Engineer: The target is a BACON domain-containing protein from Bacteroidales.

Target sequence: MKRLNFFKLLSLVMFSIFSSCSTPSFEETIDGKQSDTIGLSINDTTVDSNGKQLTATTQGMNWKFSEIYDNSKMIEFDNQTTLPFSINGEWFSIVKQSETKFAINVSPNKTGKCRVLEIVMVDRNYSCRLNISQNK

Starting minibinder sequence: SKEEIIEKIIKIIEKLIDIVEKLLEINPEKYIEKIKKILKILDKLLQILEKIAPDDNEEAAEVLEEAWLFVNKVKYFIYRLKKALAQ

The two are predicted to dock like this:
């Protein structure tokens, strides 16, 4: 059961042609609807180029981060049981503050291009996706 | 015995994971629907294993943790693949 690094290789093969500030909405792909055991407090958000701190809460306590993408680039991380812990990218940080709360810090965007942070959260058979888009 | 049933379910789960990995390596676009069907079978088997395995069965606990994560990662990969193909 240590084949999960396999997905790192698959993500390298996956191409992304989007550099725009809009993304398609996430839909369930496999099993139809599952009961939402996470209850995430925020939805997909667009922030301006100045940067911002966002705070999210959850109704559930048993979820974990599954995947994090900087546009199409996978961010490697490990979930930790000791809280708080941080996941850091080039222009964002995610701090899991408790089992039901995390913060997202987004740096000012000086690249001249829109950029997207994708966060996938999972709890057993349920998953949800949160996109944070930042304007150029 | 119950232990034998648990061991058989674990072996089936591991074999189905191997099949999904092979299909993803061969041609994920071609096998999307077959992979989705296998993920549904995995979901049901994982729910059964959760119900029947005792809390102190370390092998079952490891399989459950790894397999739920695997199922969700494949679902998200398929979502990203469909999104990329729709572009």
């Amino acid at each position: 059961m240590k084949r999960l690094n396999f997905f790192k290789l698959l993500s390298l093969v996956m191409f992304s042609i989007f550099s725009s500030c809009s993304t398609p909405s996430f839909e369930e792909t496999i099993d139809g609807k599952q009961s939402d055991t996470i209850g995430l407090s925020i939805n997909d958000t667009t922030v301006d180029s100045n940067g911002k701190q966002l705070t999210a809460t959850t109704q559930g306590m048993n979820w974990k981060f599954s995947e994090i993408y900087d546009n199409s680039k996978m961010i490697e991380f490990d979930n930790q049981t000791t809280l708080p812990f941080s996941i850091n990218g080039e222009w964002f940080s995610i701090v899991k503050q408790s089992e039901t709360k995390f913060a997202i810090n987004v740096s000012p965007n000086k690249t001249g291009k829109c950029r997207v942070l994708e966060i996938v959260m999972v709890d057993r058979n349920y998953s949800c996706r949160l996109n944070i888009s930042q304007n150029k | 015995s119950k232990e034998e049933i648990i061991e058989k379910i674990i072996k089936i789960i591991e074999k189905l994971i191997d099949i999904v990995e092979k299909l993803l390596e061969i041609n994920p676009e071609k096998y999307i629907e077959k992979i989705k069907k296998i993920l549904k079978i995995l979901d049901k088997l994982l729910q059964i294993l959760e119900k029947i395995a005792p809390d102190d069965n370390e092998e079952a606990a490891e399989v459950l943790e790894e397999a739920w994560l695997f199922v969700n990662k494949v679902k998200y990969f398929i979502y990203r693949l469909k999104k990329a193909l729709a572009q």

Analyst: The structures and outcomes here all come from computation, so they are plausible but untested by measurement.

Engineer: What does V71A do, in the binder's third helix?

Analyst: The predicted effect is positive, and this variant becomes the current lead. Neither valine nor alanine keeps steady contact with the target. Binder Ala84 gains packing against target Phe18, but the contacts offer no direct explanation.

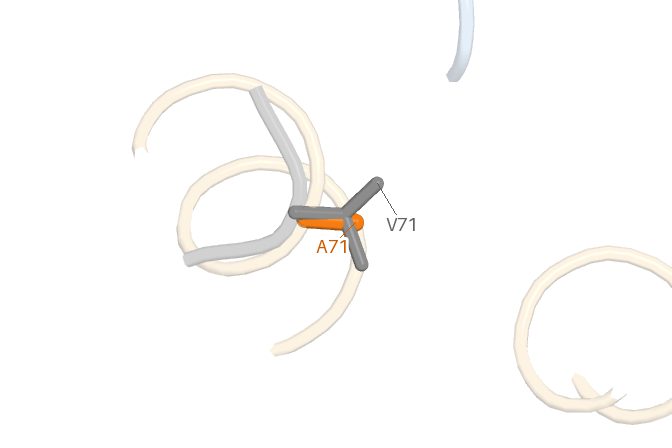
V71A, with the old side chain gray and the new one orange; target residues, blue in these close-ups, are too distant to appear. Each close-up shows one of several predicted models, with close polar atoms joined by dashes; the text goes by what most predictions agree on, which may be fewer bonds.

Engineer: What about L42I+N72S?

Analyst: The predicted effect is positive, so both changes carry forward. Position 42, in the second helix, stays off the interface. In the third helix, Asn72 hydrogen-bonds to the backbone of target Arg124, whereas the shorter serine bonds to target Ser66 and Ser127, still packing against Val122. Binder Lys73 also gains a salt bridge to target Glu67. This variant alone cannot divide the credit.

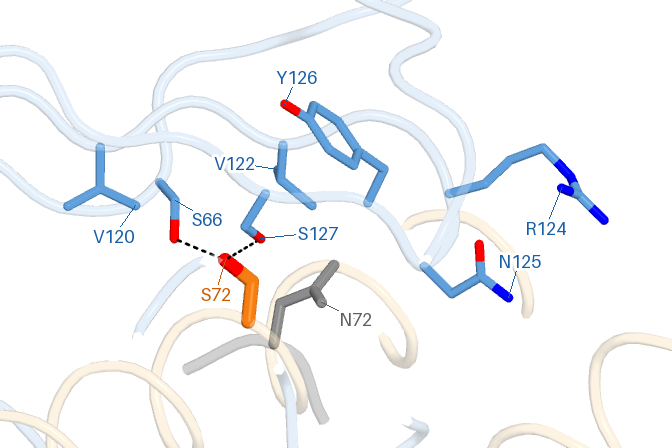
N72S near target Ser66, Val122, Arg124 and Ser127.

Engineer: And Y76M, a helical turn further along?

Analyst: Its predicted effect is strongly negative. Binder Tyr76 packs against target Phe26, Glu67, Tyr69, Val120 and Arg129, and hydrogen-bonds to Glu118. Methionine loses that bond and the Phe26 and Glu67 contacts. The site seems to suit a broad ring with a polar tip.

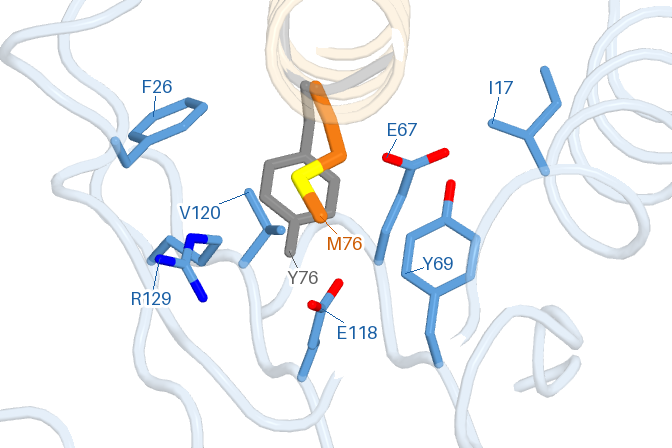
Y76M among target Phe26, Tyr69, Glu118 and Arg129.

Engineer: How does K73V+Y76D+F77A+R80L fare?

Analyst: The predicted effect is very negative, and the binder has no reliable placement. These third-helix changes replace side chains that meet target Glu67, Phe26, Leu10 and Tyr69, among others. Stripping so much of one face probably undoes the interface, though no single change can be blamed.

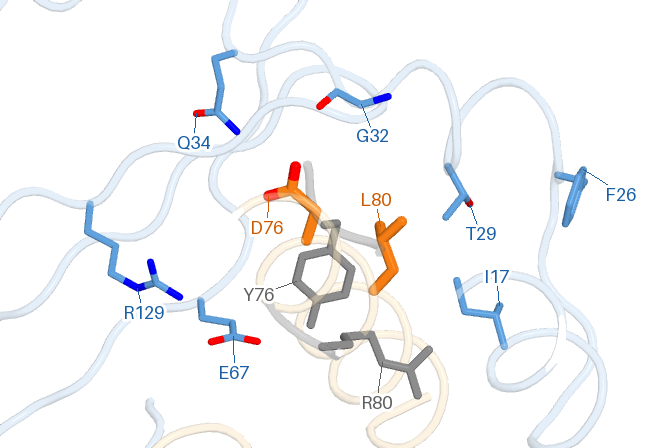
Y76D and R80L with target Phe26, Glu67 and Arg129.

Engineer: What happens with W68H?

Analyst: It has a large negative predicted effect. Binder Trp68, early in the third helix, lies against the target's loop residues Arg124 and Asn125. Histidine reaches only Arg124, suggesting that the larger ring is needed to cover this loop.

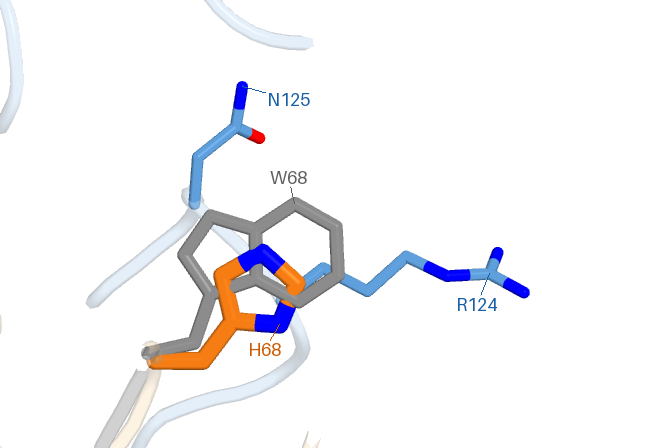
W68H beside target Arg124 and Asn125, with the old binder laid onto the new pose.

Engineer: And E58K+E65D, in the same helix?

Analyst: The predicted effect is neutral, and the current lead stays. Binder position 58 has no steady target contact with either charge. Asp65 loses glutamate's packing against target Lys64 but retains the salt bridge, so either acid appears adequate.

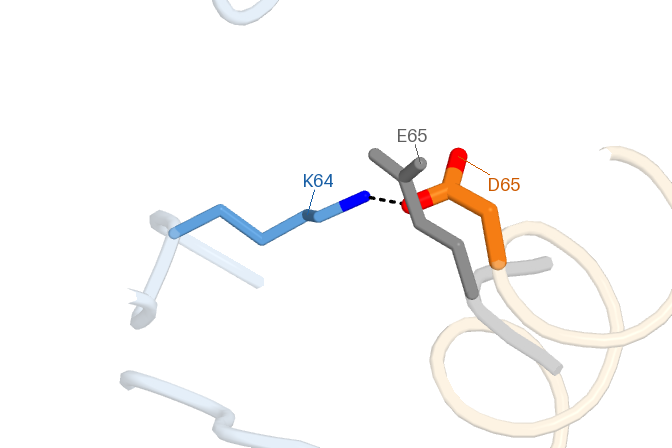
E65D beside target Lys64.

Engineer: What comes of E25N+S72H+Y76H+F77Y?

Analyst: Together they have a strongly negative predicted effect. In the binder's first helix, Asn25 still touches target Phe6, while in the third, Tyr77 adds target Met14. His72 trades serine's hydrogen bonds for bonds to the target backbone at Arg124 and Tyr126. His76 keeps the bond to target Glu118 but loses Phe26, Glu67 and Arg129. Binder Asp43 also releases target Asn125. Any of these losses could contribute.

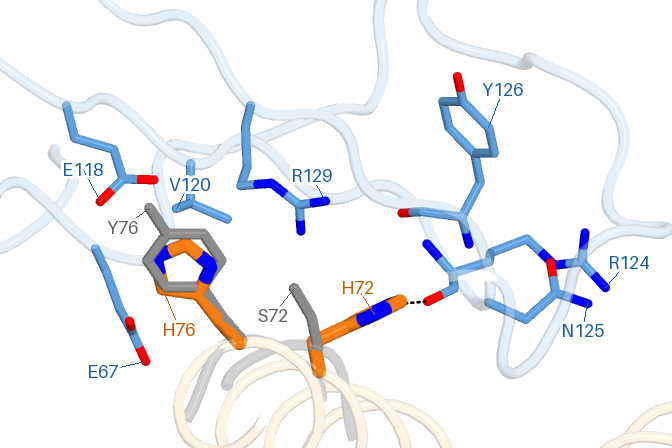
Y76H and S72H near target Glu118, Val120, Arg124 and Tyr126.

Engineer: What if S72N restores the original asparagine?

Analyst: The predicted effect is negative. The bond to target Arg124's backbone returns, but those to Ser66 and Ser127 disappear, as does binder Lys73's salt bridge. This isolates position 72 and suggests that serine's small hydroxyl group drives the earlier gain.

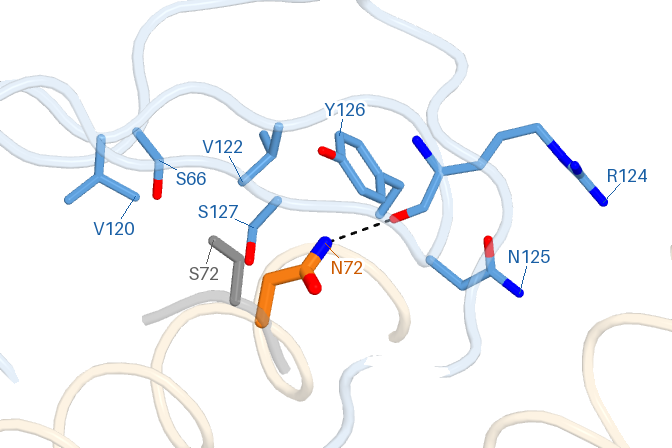
S72N near target Ser66, Val122, Arg124 and Ser127.

Engineer: How about K73A+Y79I?

Analyst: Here the predicted effect is heavily negative. Binder Ala73 cannot form lysine's salt bridge to target Glu67 or its hydrogen bond to the Ser66 backbone. Tyr79 packs against target Phe26 and bonds to Arg129, whereas isoleucine only grazes Glu28 and Arg129. Binder Ser72 loses its hydrogen bonds too, so the disruption seems to spread.

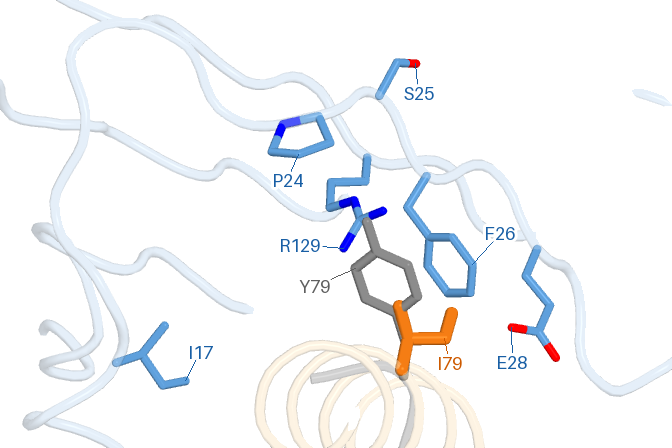
Y79I near target Phe26, Glu28 and Arg129.

Engineer: And A84V, near the end of the third helix?

Analyst: That change has a negative predicted effect. Alanine has no steady target contact in the current lead, and valine adds packing against target Met14. The contacts leave the decline unexplained.

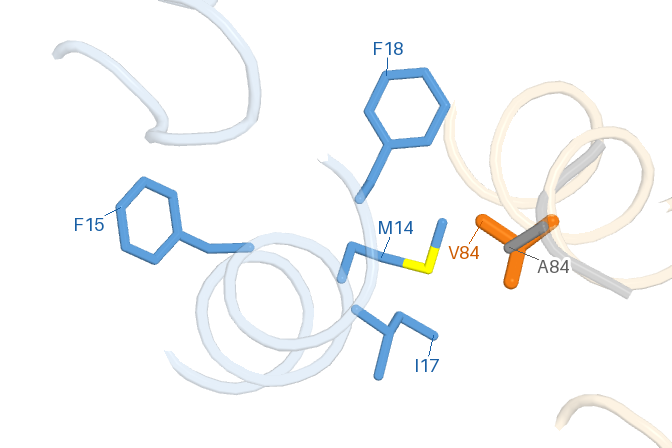
A84V near target Met14, Ile17 and Phe18.

Engineer: What does R80V do?

Analyst: The predicted effect is severely negative, with no dependable binding arrangement. Binder Arg80 lies against target Tyr69. Valine may be too short to replace it, and its branched shape is less suited to a helix.

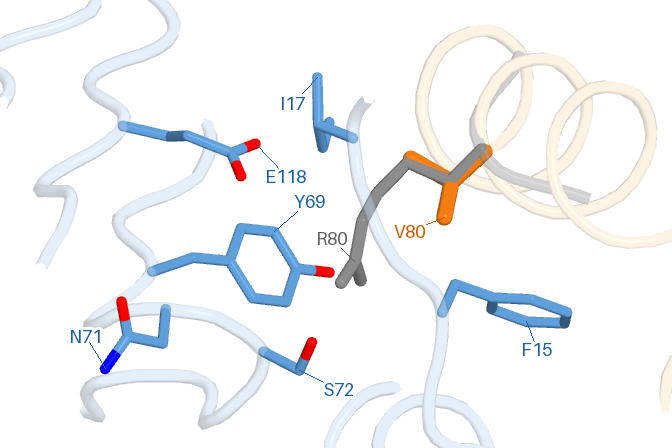
R80V near target Tyr69, Asn71 and Glu118, with the variant laid onto the earlier design's pose.

Engineer: And D43E, in the second helix?

Analyst: The predicted effect is sharply negative. Binder Asp43 packs against and hydrogen-bonds to target Asn125, despite the like charge of target Asp31 nearby. Glutamate makes no steady contact. Since the charge is unchanged, the extra length probably misplaces the carboxylate.

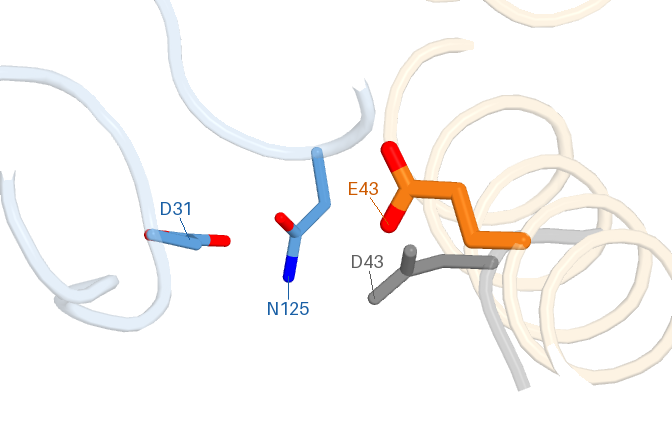
D43E near target Asp31 and Asn125.

Engineer: What about E21Q+E58K?

Analyst: The pair's predicted effect is negative. Glu21, in the binder's first helix, forms a salt bridge with target Arg3 and packs against Phe6. Neutral glutamine touches target Leu9 instead, and binder Leu24 and Glu25 lose packing. Position 58 remains off the interface, so the first helix is the likelier cause, though it isn't isolated.

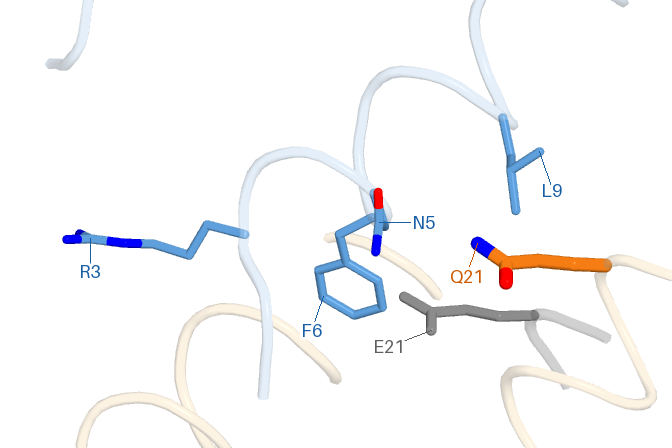
E21Q near target Arg3, Phe6 and Leu9.

Engineer: How does D43F+E65Q turn out?

Analyst: Its predicted effect is very negative. Binder Phe43 packs against target Ile30, Asp31 and Asn125 but gives up the hydrogen bond, and Gln65 loses the salt bridge to target Lys64. The binder shifts, and its Ser72 loses the bonds to target Ser66 and Ser127. Added packing apparently cannot replace these polar links.

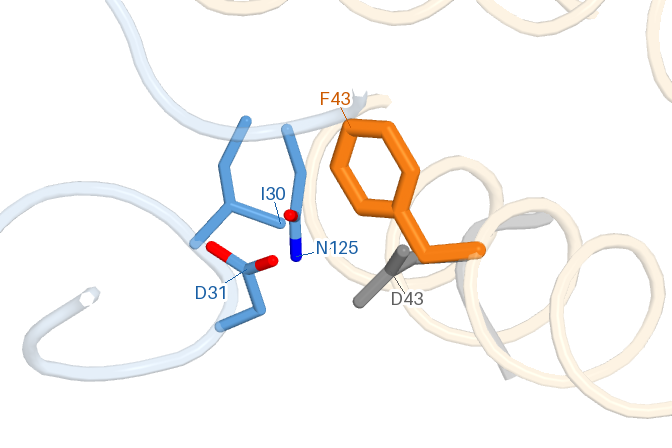
D43F near target Ile30, Asp31 and Asn125.

Engineer: And K36V+K83L?

Analyst: A negative effect is predicted. In the binder's second helix, valine loses Lys36's contact with target Ile30. In the third, Leu83 removes a positive charge near target Arg129 and keeps touching Pro24, but loses Phe18. The lost packing may outweigh any relief from repulsion.

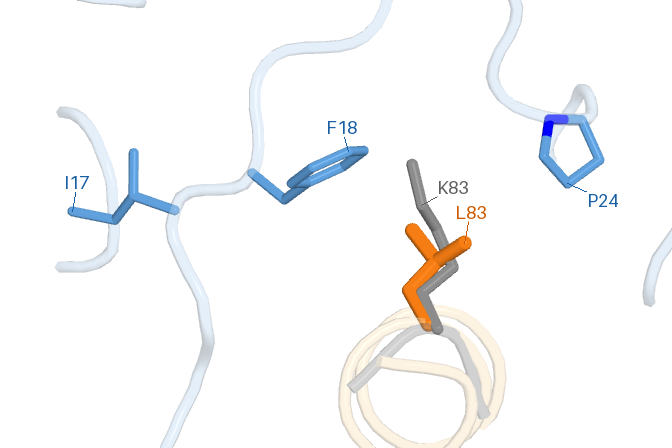
K83L near target Ile17, Phe18 and Pro24.

Engineer: What happens with E21Q+K36E+E65D+L81Y?

Analyst: The predicted effect is positive, and this variant becomes the current lead. Binder Tyr81 reaches target Met14, which leucine does not steadily touch, and Asp65 keeps the salt bridge to target Lys64. Gln21 loses its bridge to target Arg3, and Glu36 leaves target Ile30. The binder shifts, bringing its Ile17 against target Phe6, Glu62 against Arg3, and Gln47 into a hydrogen bond with Asp31. No change earns individual credit, but the Arg3 bridge and Lys36's contact seem dispensable in this arrangement.

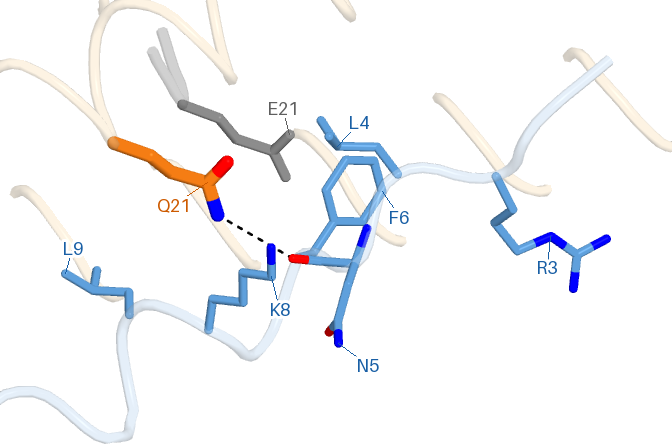
E21Q near target Arg3, Asn5, Phe6, Lys8 and Leu9.

Engineer: And F70I+S72M?

Analyst: The predicted effect is strongly negative. Binder position 70 only brushes the target with either side chain. Met72 packs against target Val122, Asn125 and Ser127 but loses serine's hydrogen bonds. The binder moves, and its Asp43 loses packing against target Ile30 and Asn125. This again hints that position 72 suits a small polar residue.

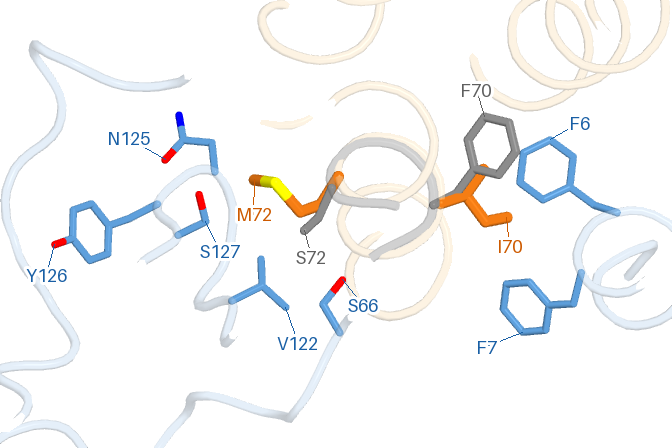
S72M and F70I near target Phe7, Ser66, Val122 and Ser127.

Engineer: What does K73T do?

Analyst: It has a large negative predicted effect, leaving the binder's placement uncertain. Binder Lys73 packs against target Leu10, bonds to the Ser66 backbone and forms a salt bridge with Glu67. Threonine lacks both reach and charge, as do the valine and alanine in earlier variants, which probably explains the decline.

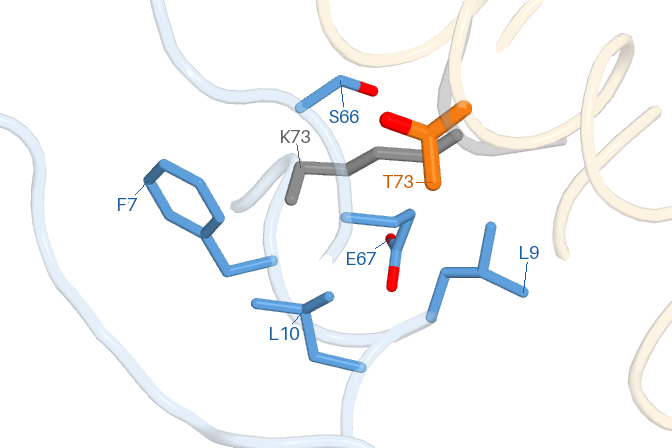
K73T near target Leu10, Ser66 and Glu67, with the variant laid onto the earlier design's pose.

Engineer: Which design is best overall?

Analyst: The current lead, carrying E21Q+K36E+L42I+E65D+V71A+N72S+L81Y. It is predicted to be far better than the start, with a confidently modelled interface.

Final sequence: SKEEIIEKIIKIIEKLIDIVQKLLEINPEKYIEKIEKILKIIDKLLQILEKIAPDDNEEAAEVLDEAWLFASKVKYFIYRYKKALAQ

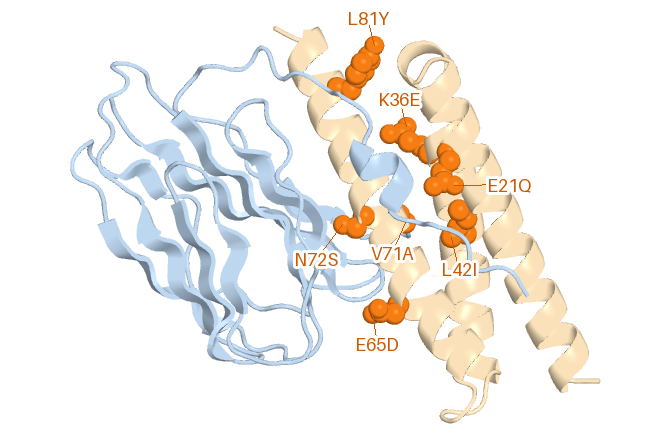
The final complex, with the target pale blue, the binder pale orange and the side chains that differ from the start as orange spheres.

Engineer: So what does this target want from a binder?

Analyst: The predictions favor a third helix that carries most of the interface. Single changes support a large aromatic at 68 over target Arg124 and Asn125, serine at 72 bonding to Ser66 and Ser127, and lysine at 73 pairing with Glu67. They also support tyrosine at 76, spanning target Phe26 to Glu118, and a long arginine at 80 against Tyr69. From the second helix, a short aspartate at 43 meets target Asn125.

Combined changes give weaker support for an acid at 65 facing target Lys64, Tyr79 against Phe26, and Tyr81 against Met14. The predictions argue against shortening binder residues 68, 73, 76 or 80, enlarging 43, 72 or 84, and trading well-placed hydrogen bonds for extra bulk.